A nanobody against the TupCBA transporter, subunit C

We begin with a nanobody of 117 residues, sitting with its third binding loop against a largely helical patch of its target. That target is subunit C of the ABC-type cobalamin/Fe3-siderophore transporter TupCBA, from Gammaproteobacteria. Every structure and every change in binding we discuss is computed rather than measured.

The target sequence: MISIKFRGIEKSFARRKILDCVDIELASGACLLLCGKNGSGKSTLLKILAGMERPDHAEIELGGKTYSWREAKKILLHKSIYLHQSPYLFEGSVWRNLDYPLSGARAARRSEIEYALEWADLAELADENVAHLSGGERQRVALARALLRKPQVMLLDEPTANMDTDSRQRTLSLLEQLKQEGIALVVVTHDPVHFIGKGEQRLMLQSGKLTTPEEPLVAGNISELKPVSKVGS

The starting nanobody: QLQLVESGGGLVQAGGSLRLSCTASGSTNTMGWFRQGPGKEREFVASIRTSTGRTYYVDSVKGRFTISRDNAKNTLYLQMNSLKSEDTAVYYCAAGEGFFPRSMDHWGKGTRVTVSS

Predicted structure:
Amino acid sequence: MISIKFRGIEKSFARRKILDCVDIELASGACLLLCGKNGSGKSTLLKILAGMERPDHAEIELGGKTYSWREAKKILLHKSIYLHQSPYLFEGSVWRNLDYPLSGARAARRSEIEYALEWADLAELADENVAHLSGGERQRVALARALLRKPQVMLLDEPTANMDTDSRQRTLSLLEQLKQEGIALVVVTHDPVHFIGKGEQRLMLQSGKLTTPEEPLVAGNISELKPVSKVGS
Amino acid sequence: QLQLVESGGGLVQAGGSLRLSCTASGSTNTMGWFRQGPGKEREFVASIRTSTGRTYYVDSVKGRFTISRDNAKNTLYLQMNSLKSEDTAVYYCAAGEGFFPRSMDHWGKGTRVTVSS
């Protein structure tokens, strides 16, 4: 079980403040929906949480100790996986892409890959070259491969963007399974209504600050914001 | 150095029952059982997610085998009922931190189960 608390995240580019004293907590089995306009800093925030982008300031609490982001960077990179909206797959088969992050005995790796293929609905595609996959299939390969790296946190940038209804529903079902198995999730999305009823907490990134919308999430009404008294606690 | 020590193996007649135990020196996200029959590769049998108690089984043992865990003793059990000759194998306790229920990083030395016809 994991809990990582970030406090006072600051980040600027060319004197423009993108993140202004942002607090957020990543906890096992929780799902945070991060919403906001393009350019509001959502991807930058995800990369900071993953240990991939250096903030100007942040304090990280984990394991009962407080660290600077620089001190925690290696742990963040180890415990978390950032998934870009358009994930890169290595040239070759689906099987080789899933085997890439694994080590250890061949039989154990095979058993794990076979289960991951079935979990991702990719068993029939194991030997298929990834160049022949649909966008939804590529997404599921990337998700399964990321999970084989044994993350405790997954940071997903628009994981359902540009998907038809069937592909989106499949992806949402897989994300629910991640949550049920205790993975901490942060999902950047422009369509939070697709996540209704998944037990998620909505956060809005606006003018460098995270806020919690006061209205319940309903179809067609996600843009209203109220000042937040507490975030990520 | 996570240590896993299996016990409870032995000789049993077909249709009989055995209970395997595995004592662990620490805790991980998932614990489970694999087996390796004569001349075969090691195969997954069952696992349990320690945080949720959710269980997973290979199809060939569903309804006959039950995996359980005593959290206080850090002990994993495999209750094996209605045993068949094809269940003859060395049974390995395993533990891991990965998401997938078959993801194992640590292995015991195994306990032998022989099912006679």

Numbering runs sequentially along each chain, following no antibody scheme. The binder's Phe99 and Phe100 rest on a hydrophobic surface that includes the target's Tyr115, Trp119, Leu147 and Leu148. Around them lie salt bridges: the binder's Arg49 and Arg54 pair with target Glu181, its Glu41 with target Arg110, and its Asp105 with target Lys150. This is our first baseline, and a step's substitutions are carried forward only if they improve on the baseline of the moment.

1. We put glutamine in place of Arg54, leucine in place of Tyr56 and methionine in place of Phe99. Predicted binding is greatly reduced, and the binder cannot be placed reliably. The step removes both a salt bridge to target Glu181 and a ring lying against target Trp119 and Leu147, so we cannot single out a cause.

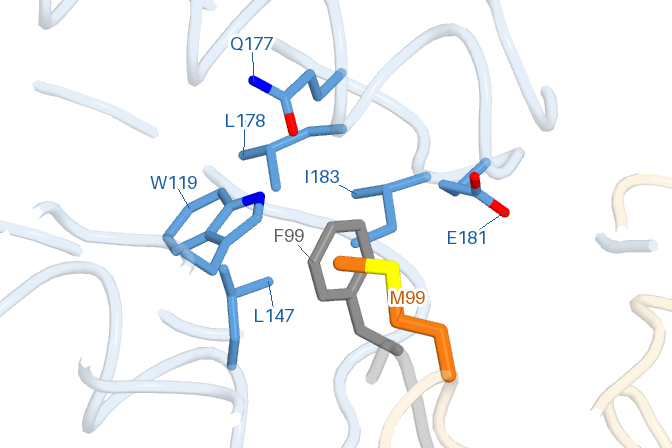
Methionine in place of Phe99, overlaid on the earlier pose near target Trp119 and Leu147, with the old side chain gray, the new one orange and target residues blue. In every panel, a dashed line is a polar contact in that particular model; a bond that most other predictions lack is treated as absent in the text.

2. With tyrosine in place of Ser103, the design ranks far lower. The serine sits against target Glu112 and hydrogen-bonds to it, whereas the variant has no dependable placement. A bulky ring may simply not fit there.

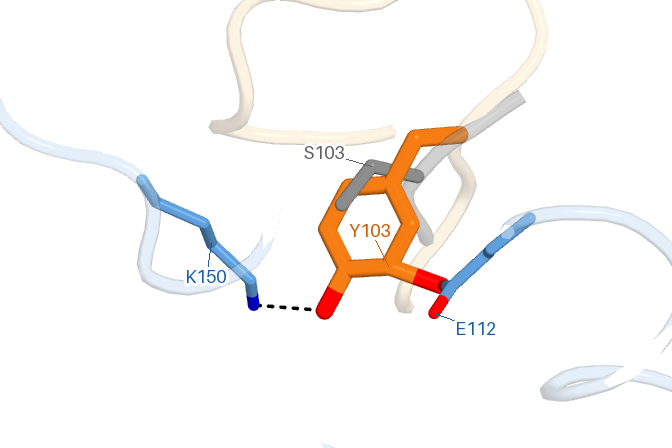
Tyrosine in place of Ser103, with target Glu112 and Lys150.

3. Next come glutamine in place of Arg54, methionine in place of Phe99 and glutamate in place of Ser103. Computed binding goes down sharply, leaving the pose uncertain. A new negative charge beside target Glu112 could be repelled, though the other substitutions may also contribute.

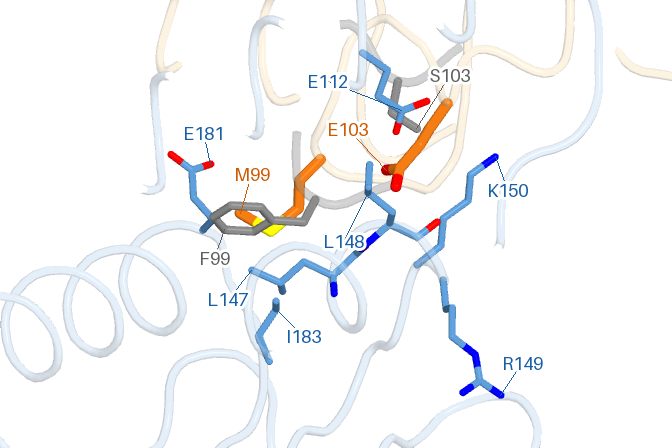
Methionine in place of Phe99 and glutamate in place of Ser103, overlaid on the earlier pose near target Glu112, Leu147 and Lys150.

4. Methionine in place of Pro101 is predicted to be severely damaging. The proline leans on target Tyr115, and without it no convincing complex emerges. Proline restricts the backbone, so it may hold this loop in shape.

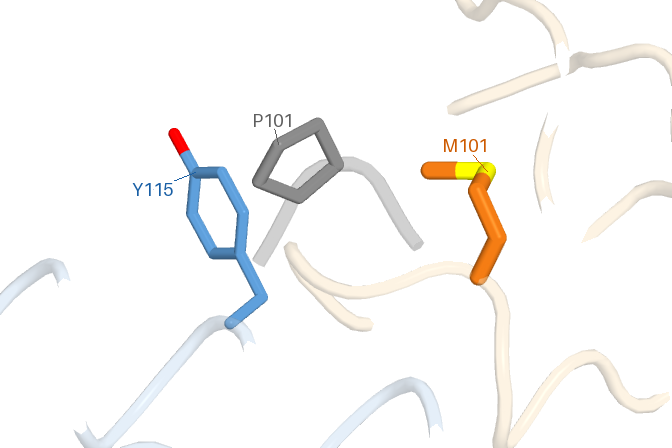
Methionine in place of Pro101, overlaid on the earlier pose beside target Tyr115.

5. We combine leucine in place of Tyr56, methionine in place of Phe99 and glutamate in place of Ser103. The design is predicted to bind much worse, and its position is unresolved. The binder keeps Arg54 this time, so losing that arginine cannot be the explanation common to steps 1, 3 and 5.

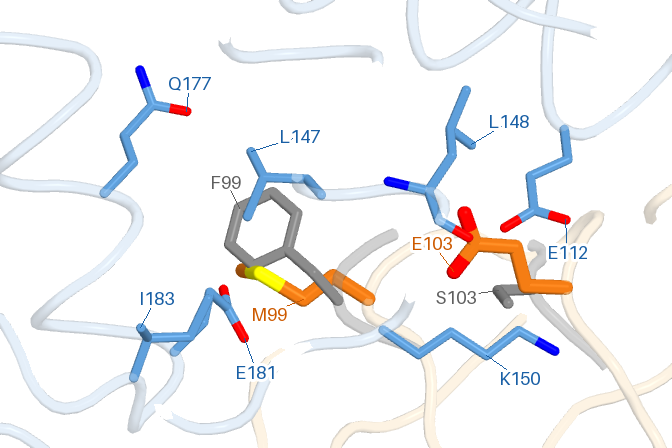
Methionine in place of Phe99 and glutamate in place of Ser103, superimposed on the earlier pose with target Glu112, Leu147 and Glu181.

6. Now take asparagine in place of Tyr56, tryptophan in place of Gly98 and tryptophan in place of Phe100. Predicted binding is reduced. Where the glycine only grazes target Lys150, Trp98 lies against it and against target Leu147, Pro151 and Ile183. The binder's Trp100 keeps the old ring's partners, and Asn56 makes no lasting contact. But its Phe99 loses target Trp119, Leu147 and Ile183, suggesting that the added bulk displaces a neighbor.

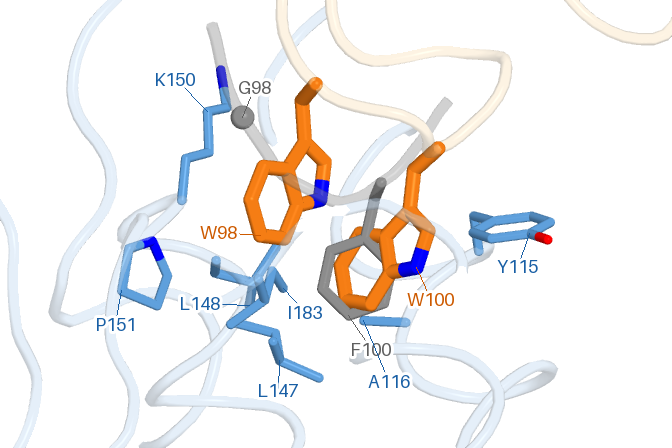
Tryptophans in place of Gly98 and Phe100, with target Tyr115, Leu147, Lys150 and Ile183.

7. With proline in place of Arg49, arginine in place of Gly98 and tyrosine in place of Phe100, computed binding goes far down. There is no trustworthy structure to inspect. Losing a salt bridge to target Glu181, adding positive charge near target Lys150 and bringing a hydroxyl onto the hydrophobic patch are all possible costs.

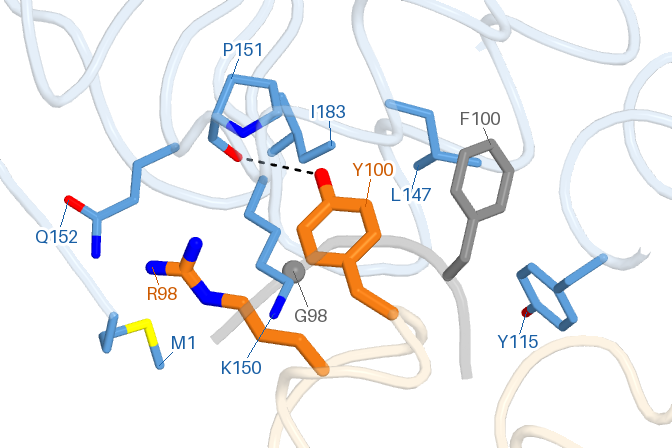
Arginine in place of Gly98 and tyrosine in place of Phe100, with target Tyr115, Leu147 and Lys150.

8. We put glutamine in place of Arg54, methionine in place of Phe99 and leucine in place of Phe100. Predicted binding is improved, and this becomes the baseline. The pose shifts: Met99 nestles against target Tyr115, Trp119 and Leu147 and makes a backbone hydrogen bond to target Glu181, while Leu100 meets target Tyr115, Leu147, Leu148 and Lys150. The binder's Gln54 gives up the arginine's salt bridge and just brushes target Gln177. Its framework residue Phe44 gains target Ser111 and Tyr115, while its Ser103 and Asp105 lose their polar links. Perhaps the two aliphatic side chains permit a better seating, but the credit belongs to the trio.

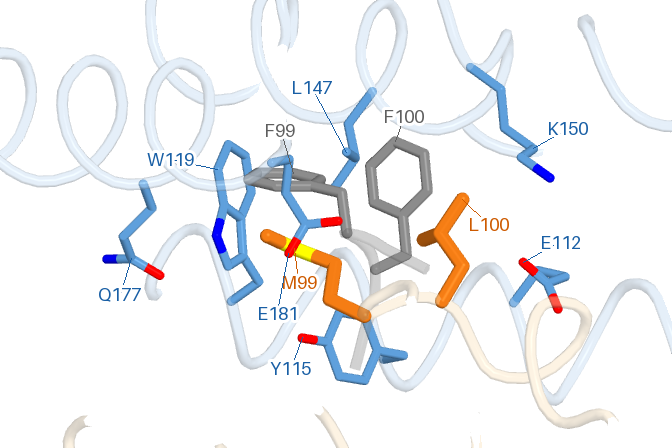
Methionine in place of Phe99 and leucine in place of Phe100, with the old binder overlaid on the new pose near target Tyr115, Trp119 and Leu147.

9. Next are serine in place of Thr28, arginine in place of Asn29 and leucine in place of Tyr56. The design ranks higher, and we keep all three. Binder position 28 has no steady partner either way, but Arg29 newly hydrogen-bonds to the backbone of target Gln180. Leu56 retains the tyrosine's packing with target Tyr115, Glu118 and Trp119 and loses its hydrogen bond to target Gln177, against which the binder's Gln54 now settles. Notice that every substitution from step 1 is now in the baseline, so their effect appears to depend on context.

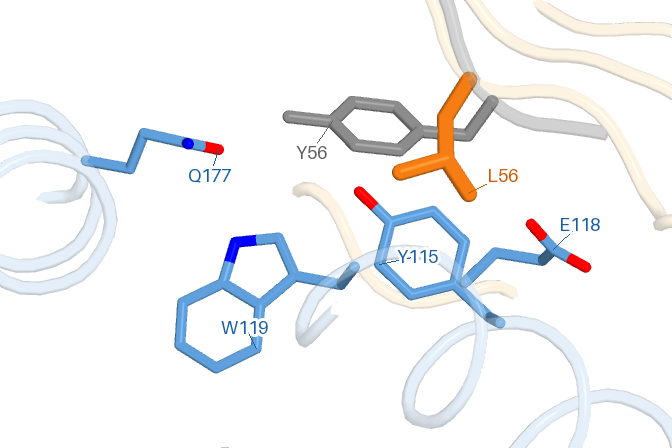
Leucine in place of Tyr56, with target Tyr115, Glu118, Trp119 and Gln177.

10. Leucine in place of Met104 is predicted to be advantageous and joins the baseline. Neither side chain consistently touches the target, and the binder's Val58 loses contact with target Glu114. The contacts do not explain this gain.

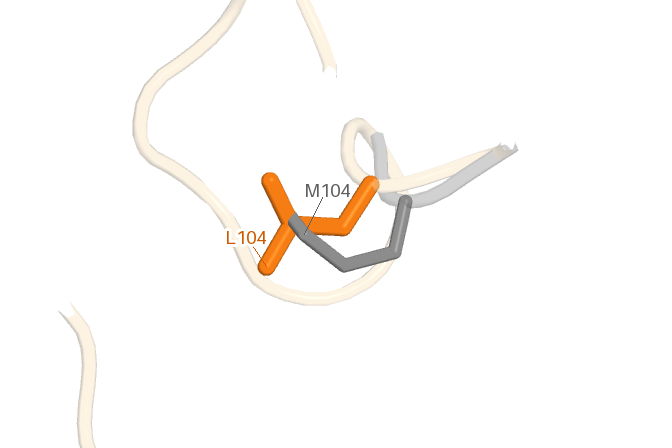
Leucine in place of Met104, with no target residue near enough to draw.

11. With histidine in place of Arg49, glutamine in place of Thr52 and leucine in place of Arg102, the design ranks far lower. His49 and Gln52 gain hydrogen bonds to the target's Tyr115 and Gln180, respectively, and the binder's Leu102 rests against target Ala108 and Glu112. However, the salt bridges to target Glu181 and Glu112 disappear, as does a hydrogen bond to the backbone of target Leu148. Neutral contacts seem a poor exchange for those charge pairs.

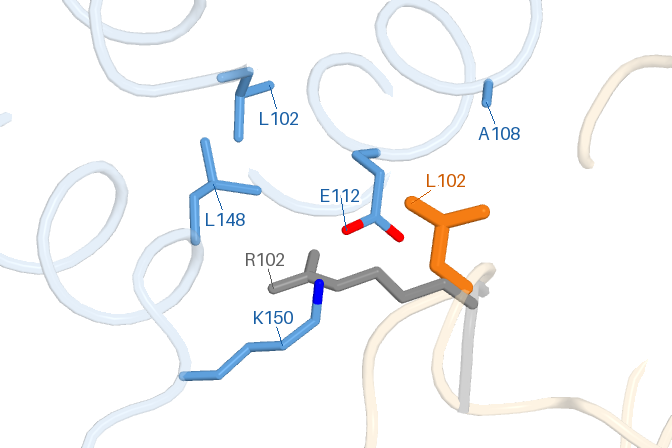
Leucine in place of the binder's Arg102, with target Ala108, Glu112, Leu148 and Lys150.

12. Glutamate in place of Leu100 sends computed binding steeply down, with no reliable docking. The leucine lies among target Tyr115, Leu147 and Leu148, where a carboxylate would probably shed water for little in return.

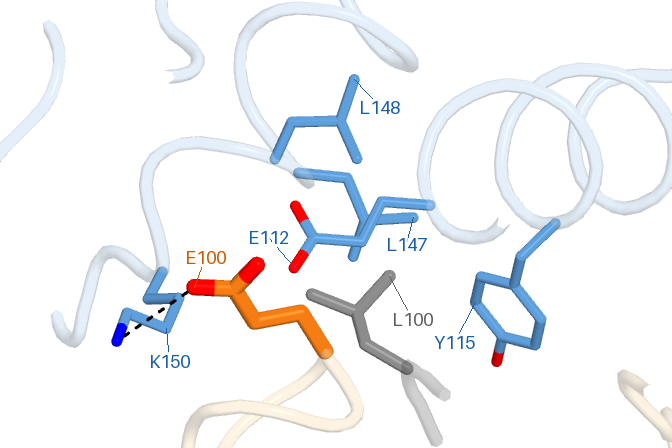
Glutamate in place of Leu100, with target Tyr115, Leu147 and Leu148.

13. We try valine in place of Arg49, leucine in place of Gln54 and valine in place of Pro101. Predicted binding is greatly reduced, and the pose is in doubt. The original residues pair with target Glu181, touch target Gln177 and fit against target Ser111, Glu112 and Tyr115, respectively. Disturbing any of these could matter.

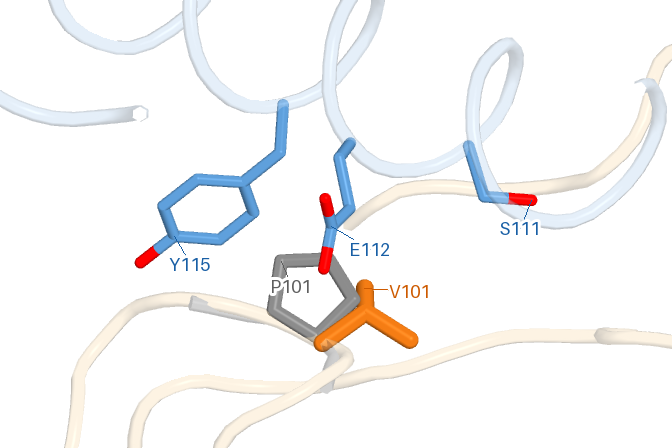
Valine in place of Pro101, with target Ser111, Glu112 and Tyr115.

14. Now we have asparagine in place of Arg29, tyrosine in place of Leu56 and aspartate in place of Ser103. This design is predicted to bind much worse. Asn29 loses the bond to target Gln180, Tyr56 keeps the leucine's partners, and the binder's Gln54 comes away from target Gln177. Asp103 gains a salt bridge to target Lys150 but also approaches target Glu181, which may repel it. We cannot separate that effect from the two reversions.

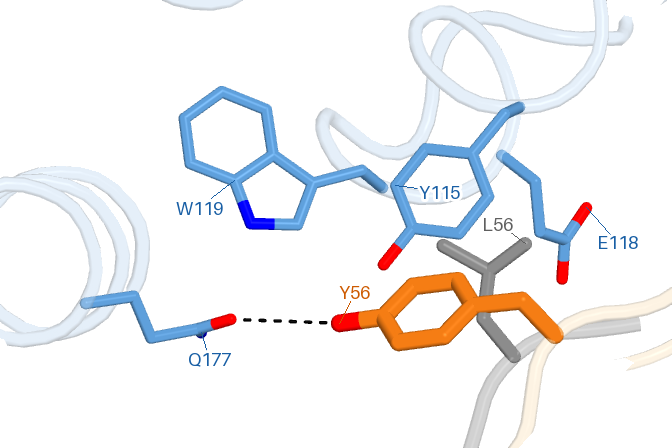
Tyrosine in place of Leu56, with target Tyr115, Glu118, Trp119 and Gln177.

15. Glutamine in place of Met99, valine in place of Leu100 and asparagine in place of Arg102 are together predicted to be very damaging. No credible placement remains. Plausibly the loop becomes too polar beside target Trp119, reaches target Leu148 poorly or misses its salt bridge to target Glu112.

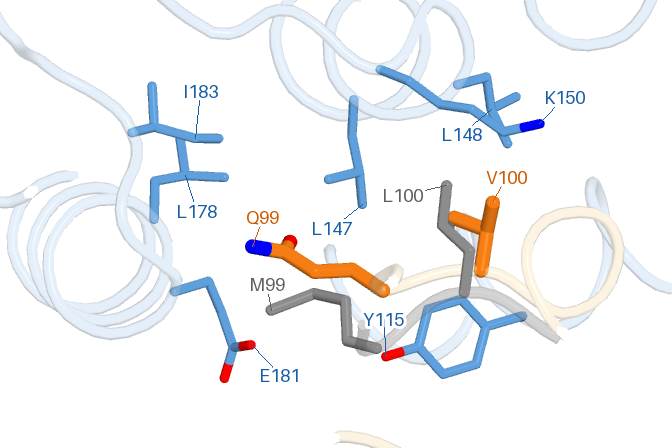
Glutamine in place of Met99 and valine in place of Leu100, with target Tyr115, Leu147 and Leu148.

16. With tyrosine in place of Arg29, tyrosine in place of Thr52 and isoleucine in place of Pro101, computed binding goes down heavily, and the arrangement is uncertain. Two rings arrive near target Gln180, and the proline against target Tyr115 is gone. That fits a role for proline in shaping the loop, though only step 4 tests the position alone.

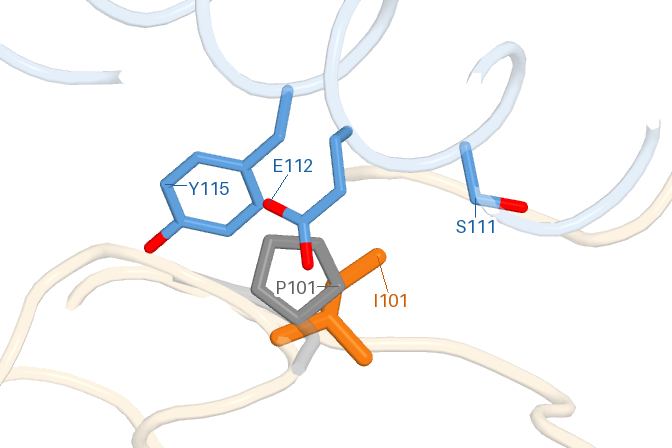
Isoleucine in place of Pro101, with target Ser111, Glu112 and Tyr115.

The best design overall is the baseline from step 10, which ranks far higher than the start. Its new residues are Ser28, Arg29, Gln54, Leu56, Met99, Leu100 and Leu104.

Its sequence: QLQLVESGGGLVQAGGSLRLSCTASGSSRTMGWFRQGPGKEREFVASIRTSTGQTLYVDSVKGRFTISRDNAKNTLYLQMNSLKSEDTAVYYCAAGEGMLPRSLDHWGKGTRVTVSS

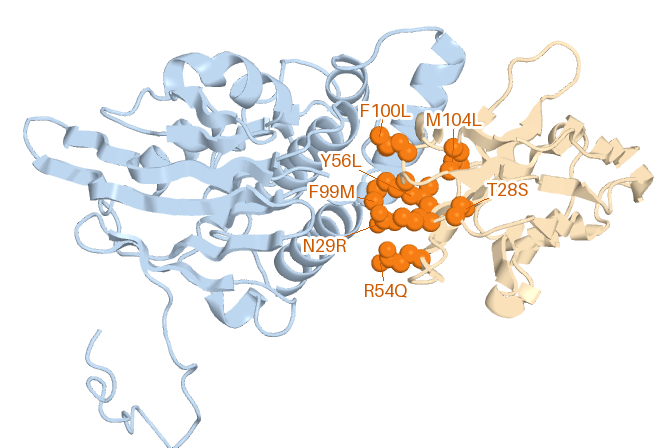
The whole final complex, with the target pale blue, the binder pale orange and side chains that differ from the start as orange spheres.

So what does this target want? The predictions favor hydrophobic cover for its Tyr115, Trp119, Leu147 and Leu148, supplied here by the binder's Met99, Leu100 and Pro101, flanked by Phe44 and Leu56. Around that core they favor positive side chains: the binder's Arg49, Lys62 and Arg102 pair with the target's Glu181, Glu118 and Glu112, respectively, and its Arg29 reaches the backbone of target Gln180. They also prefer leucine to methionine at binder position 104, for no visible reason.

In the binder, the predictions argue against a negative charge at 100, replacing Pro101 and a bulky ring at 103. Less directly, because the evidence comes from combined substitutions, they disfavor acids at 103 and the removal of Arg49 or Arg102.